The target is the 4Fe-4S dicluster domain-containing protein from Candidatus Lokiarchaeota archaeon.

Target sequence: MKRLKINEKRCTGCTQCILVCPINLQIEPKLKQGVIPPKKDSKTDLIMRVINGKTTLIHPEYCYNKDFDFECERCVKICPTGAFQIIDEE

Starting binder sequence: SKDDRAAYKQLYKKFKKKFGLSDFDANNIAHSALAIMKQLGASQKLVDKAFDKAVDKYADELKQTDDIDEKIDILQKIHDEGLDEIERELS

The two are predicted to dock like this:
Amino acid sequence: MKRLKINEKRCTGCTQCILVCPINLQIEPKLKQGVIPPKKDSKTDLIMRVINGKTTLIHPEYCYNKDFDFECERCVKICPTGAFQIIDEE
Amino acid sequence: SKDDRAAYKQLYKKFKKKFGLSDFDANNIAHSALAIMKQLGASQKLVDKAFDKAVDKYADELKQTDDIDEKIDILQKIHDEGLDEIERELS
């Protein structure tokens, strides 16, 4: 089972990962560079947000979840500093 | 830092204006250039020149791409070619 991990020390808070995430876009279709996404209930919030200048994983359990039945590397690929990793947990 | 924010803003404004890039694309490229500048200790002048060359190569393709995954791949190419150019200059 794959799991998304972020090294916060590398994160610059550029928001690129937030804007490209298909799960975030499903939850908030109007994501835009430079615009803070609307406040949402914690149980239905975005998979990730910038909090205190760093990307924070709020619902990492949505990533590589059996119920979504897809694989995605957008945040890993787009990150300018290589802060994201996808690790195998068996 | 204040110096990092100033460098980012200069690179972002240049790439957006010179190549007509979207906010999203210019933001990514400026952050890539800044990250490499800090990682390698390269001057902003060298990083600016290297990324200007890399961006010029892919700018038209980048602006014409409708698919987000293809756009991400192009941005990775720009990052990698900017990095390669800087490493050659420093070696």

Every structure and binding outcome here is predicted, not measured.

Does mutating the binder's Phe24 to Leu, Asn28 to Arg and Ile68 to Phe help or hurt binding?

Prediction: It hurts badly, so the starting design remains the baseline. Originally, Phe24 rests against target Gln16, Leu19, Val20 and Ile78, Asn28 hydrogen-bonds to target Gln16 and the Ile78 backbone, and Ile68 touches target Val20. The mutant has no reliable pose to show which mutation is responsible.

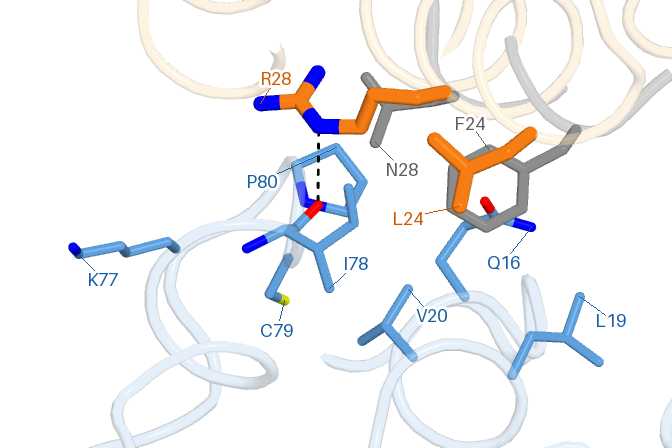
Asn28 to Arg and Phe24 to Leu near target Gln16, Val20 and Ile78, with old side chains gray, new ones orange and target residues blue. Dashes in these pictures mark polar contacts in a single prediction; the text counts only contacts that most of the models share.

Do Phe24 to Asn and Gln76 to Tyr tighten or loosen the modelled complex?

Prediction: They loosen it greatly, leaving the binder's placement uncertain. Small, polar Asn probably cannot replace Phe against the target's hydrophobic Leu19 and Val20, though disturbing Gln76's contact with target Lys77 may also matter.

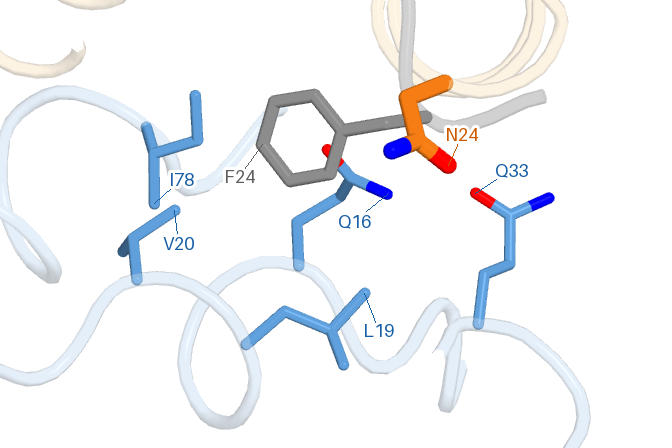
Phe24 to Asn beside target Gln16, Leu19, Val20 and Ile78.

With His31 to Asn, Asp69 to Trp and Leu75 to Trp, how does binding compare with the baseline?

Prediction: It is much weaker, and no dependable complex emerges. In the baseline, His31 lies against target Cys14 and Pro80, Asp69 forms a salt bridge with target Arg74, and Leu75 grazes target Ile78. Losing the charge pair or adding bulky rings could each be costly.

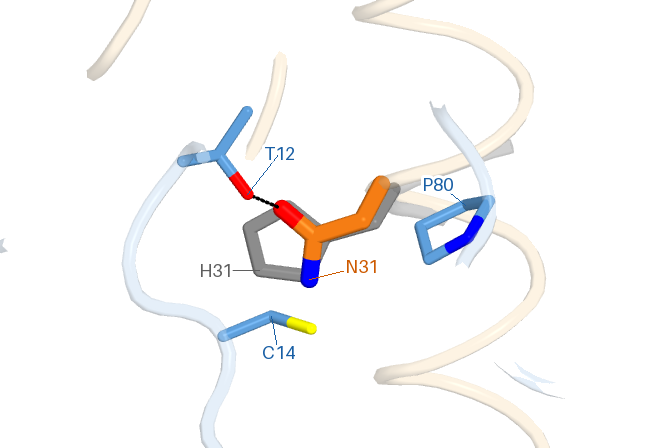
His31 to Asn beside target Thr12, Cys14 and Pro80.

Do Asn28 to Tyr, Leu75 to Lys and Gln76 to Arg help or hurt?

Prediction: They help, and this mutant becomes the baseline. On helix 2, Tyr28 trades Asn's hydrogen bonds for packing against target Gln16, Ile78 and Pro80. On helix 4, Lys75 hydrogen-bonds to target Gln16, and Arg76 to the target backbone at Lys77 and Cys79. A broad ring and long hydrogen-bond donors may together outweigh the losses, which include binder Asp73's salt bridge with target Lys77.

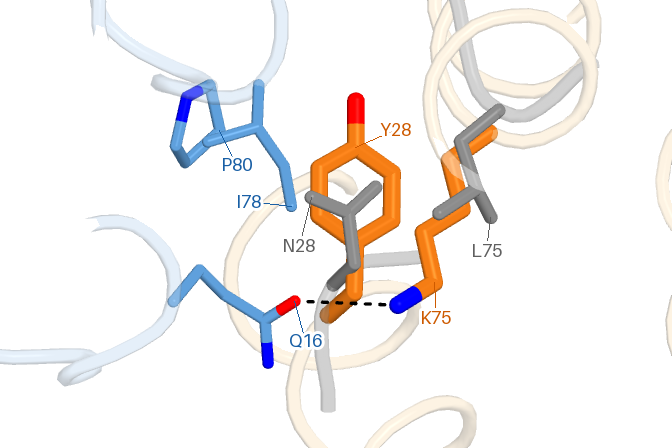
Asn28 to Tyr and Leu75 to Lys near target Gln16, Ile78 and Pro80.

Is the complex tighter or looser with Asp69 to Tyr and Arg76 to Asn?

Prediction: It is far looser. Tyr69 still touches target Arg74 but cannot pair with its charge. The shorter Asn76 keeps the hydrogen bond to the target's Lys77 backbone, yet loses the packing there and the bond to Cys79. Both charge and reach plausibly matter.

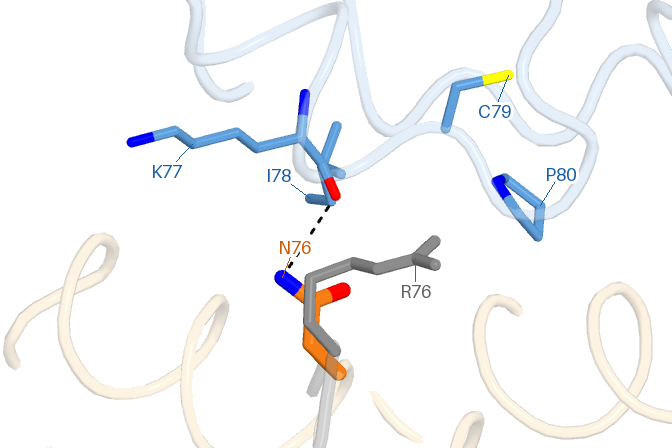
Arg76 to Asn beside target Lys77, Ile78 and Cys79.

How does a mutant with Phe24 to Asn, Asp69 to Gln and Arg76 to Tyr bind?

Prediction: It binds much more weakly than the baseline, with no clear pose. It gives up the ring against target Leu19 and Val20, the negative charge facing target Arg74 and the Arg that bonds to the target backbone. Their separate costs are unknown.

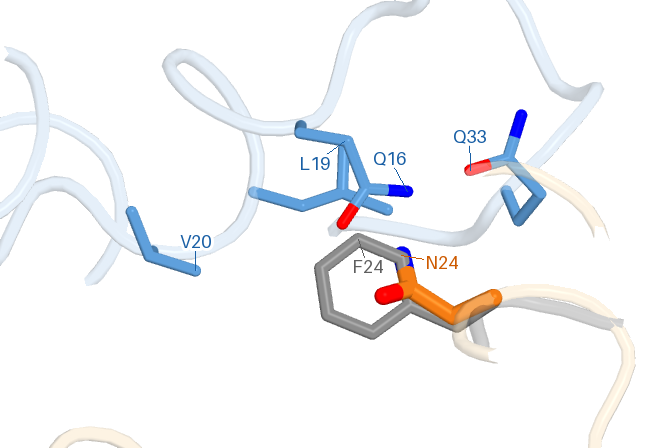
Phe24 to Asn, overlaid on the baseline pose, near target Gln16, Leu19 and Val20.

Does binding gain or suffer from Asp23 to Leu and Ile68 to Met?

Prediction: It suffers greatly. Asp23 only brushes target Gln33, and Leu23 makes no lasting contact. Met68 touches target Val20 and Arg74 as Ile does, but binder Phe24 loses packing against target Gln16 and Val20, and binder Asn27 against target Gln33. This suggests that helix 2 sits less snugly.

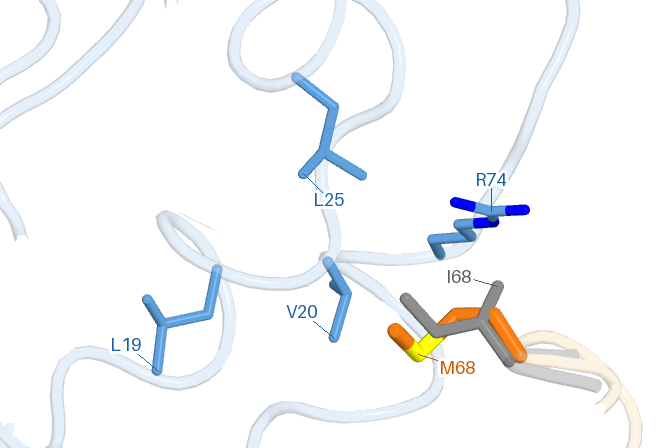
Ile68 to Met near target Leu19, Val20, Leu25 and Arg74.

Do Lys2 to Asp, Asp4 to Tyr and Tyr28 to Phe tighten or loosen the complex?

Prediction: They tighten it, and all are carried forward. Tyr4 gives helix 1 a contact with target Thr12, while position 2 stays off the interface. Phe28 keeps the packing against target Gln16, Ile78 and Pro80, so the hydroxyl seems dispensable. Binder Ala35 and Lys75 gain packing against target Pro80 and Ile78 respectively, although Arg76 loses its bond to target Cys79. No single mutation can be credited.

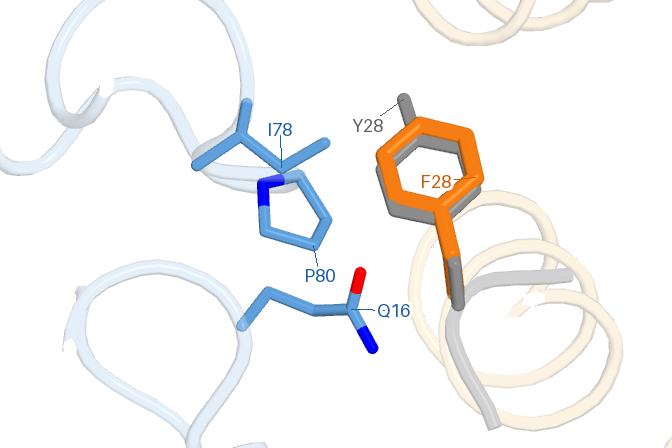
Tyr28 to Phe beside target Gln16, Ile78 and Pro80.

How does binding compare with this baseline after Tyr4 to Phe, Ile68 to Val and Ile72 to Leu?

Prediction: It is much weaker. Each conservative swap sheds contact: Phe4 leaves target Thr12, Val68 no longer reaches target Val20, and Leu72 loses target Val20 and Lys77. Length and branching appear to matter as well as hydrophobicity.

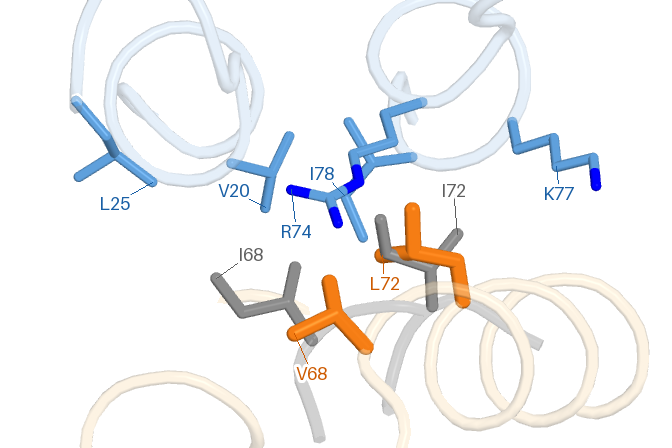
Ile72 to Leu and Ile68 to Val near target Val20, Arg74, Lys77 and Ile78.

Do Asn27 to Asp, Ser32 to Tyr and Ile68 to Val hurt or help?

Prediction: They hurt severely, and the model cannot place the binder reliably. Baseline Asn27 hydrogen-bonds to target Gln16 and touches Gln33, and Asp lacks its donor group. Tyr32 may crowd a spot where Ser just skims target Pro80, and Val68 may again fall short of target Val20.

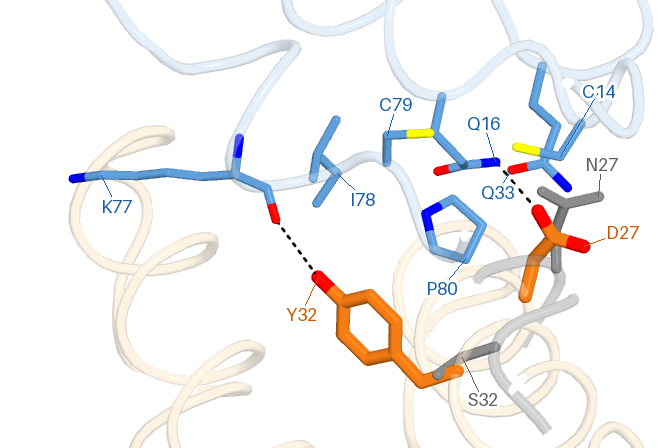
Asn27 to Asp and Ser32 to Tyr near target Gln16, Gln33 and Pro80.

Does the complex tighten or loosen with Val47 to Ala and Asp80 to Lys?

Prediction: It tightens, making this mutant the baseline. Neither position 47 on helix 3 nor position 80 on helix 4 touches the target consistently, before or after, so the contacts do not explain the gain.

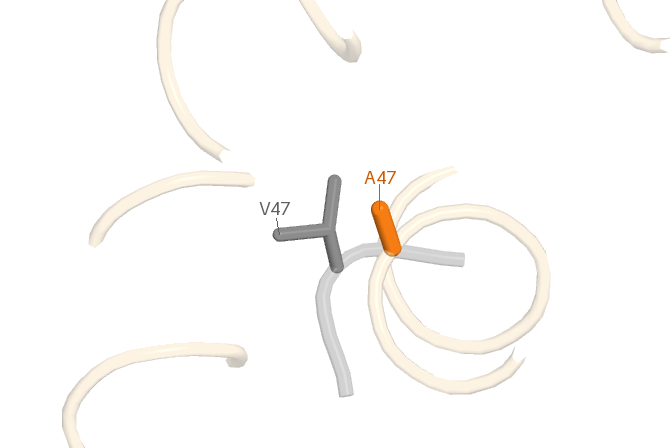
Val47 to Ala, with no target residue close enough to draw.

How well does a mutant carrying Phe28 to Asn, Ser32 to Gly and Ile68 to Met bind?

Prediction: It binds far more weakly than the baseline. Asn28 touches target Gln16 and Ile78 but misses Pro80. Gly32 and Met68 keep their predecessors' contacts, though Gly may destabilize helix 2. Binder Tyr4 and Asp23 also lose packing against target Thr12 and Gln33 respectively, and Phe24 loses its backbone hydrogen bond to target Gln16.

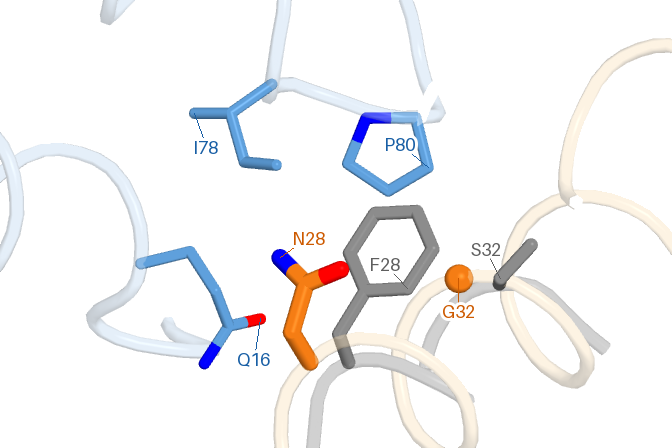
Phe28 to Asn and Ser32 to Gly near target Gln16, Ile78 and Pro80.

Is binding helped or hurt by Tyr4 to Glu, Phe24 to Lys and Asp69 to Arg?

Prediction: It is hurt badly, with no trustworthy pose. Charges replace the rings that meet target Thr12, Leu19 and Val20, and Arg69 would probably repel target Arg74, which Asp attracts.

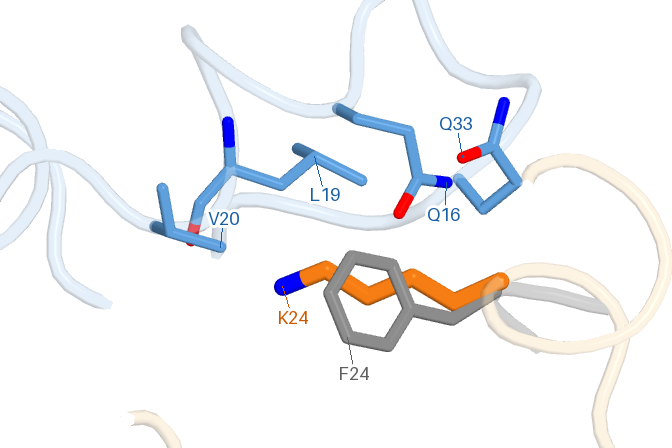
Phe24 to Lys, overlaid on the baseline pose, near target Gln16, Leu19 and Val20.

Do Ser32 to Trp, Ile72 to Leu and Lys75 to Arg loosen or tighten the complex?

Prediction: They loosen it sharply, leaving its arrangement unresolved. Baseline Ile72 nestles among target Val20, Arg74, Lys77 and Ile78, while Lys75 bridges target Gln16 and Ile78. Reshaping either could spoil the fit, and Trp32 may be too bulky beside target Pro80.

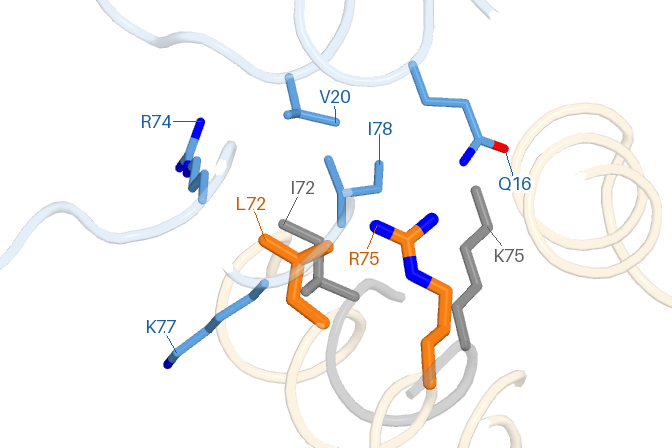
Ile72 to Leu and Lys75 to Arg near target Gln16, Val20, Arg74 and Ile78.

Compared with the baseline, how does the binder fare with Phe24 to Ile, Asp69 to Leu and Lys75 to His?

Prediction: It binds much more weakly and finds no convincing pose. Ile24 stays hydrophobic but lacks Phe's broad face, Leu69 cannot form a salt bridge with target Arg74, and His75 may not reach target Gln16.

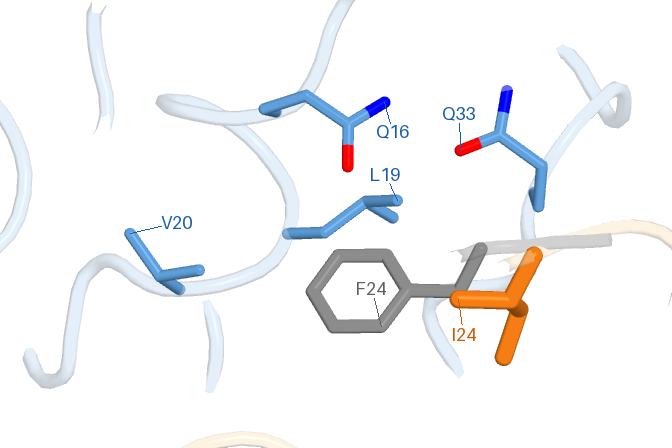
Phe24 to Ile beside target Gln16, Leu19, Val20 and Gln33.

Do Phe28 to Tyr, Ile72 to Ser and Arg76 to Phe help or hurt binding?

Prediction: They hurt greatly, and the binding geometry is uncertain. Tyr28 served in an earlier baseline, so suspicion falls on the others. Ser72 removes hydrophobic bulk beside target Val20 and Ile78, and the Phe76 side chain cannot hydrogen-bond to the target's Lys77 backbone.

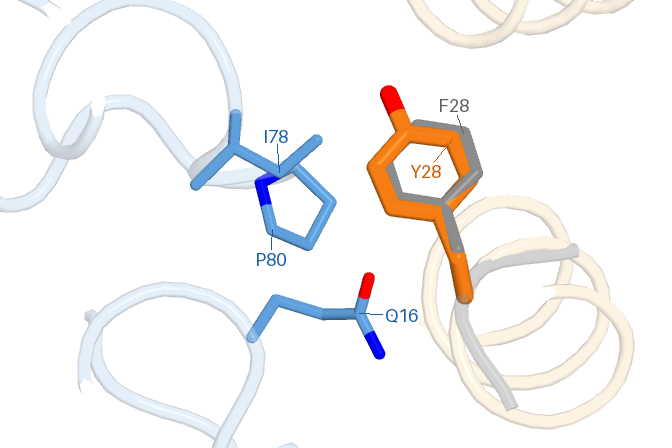
Phe28 to Tyr beside target Gln16, Ile78 and Pro80.

The best design, predicted to bind far better than the start, carries Lys2 to Asp, Asp4 to Tyr, Asn28 to Phe, Val47 to Ala, Leu75 to Lys, Gln76 to Arg and Asp80 to Lys.

Final binder sequence: SDDYRAAYKQLYKKFKKKFGLSDFDANFIAHSALAIMKQLGASQKLADKAFDKAVDKYADELKQTDDIDEKIDIKRKIHKEGLDEIERELS

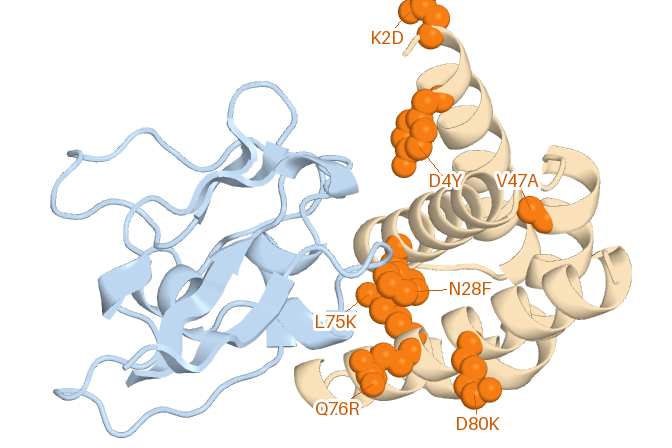
The final complex, with the target pale blue, the binder pale orange and side chains that differ from the start as orange spheres.

The predictions favor an interface carried by helices 2 and 4, though mutations always came in groups, so each preference is an inference. On helix 2, they favor aromatic rings: Phe24 against target Leu19 and Val20, and Phe28 against target Ile78 and Pro80. On helix 4, they favor Ile at 68 and 72 against target Val20 and Arg74.

Around this core they favor polar partners: Asn27 and Lys75 for target Gln16, Asp69 for target Arg74, and a long donor such as Arg76 for the target's Lys77 backbone, with His31 and Tyr4 meeting target Thr12. They disfavor replacing Phe24, removing the negative charge at 69, reshaping either Ile, or putting Gly or a large ring at binder position 32.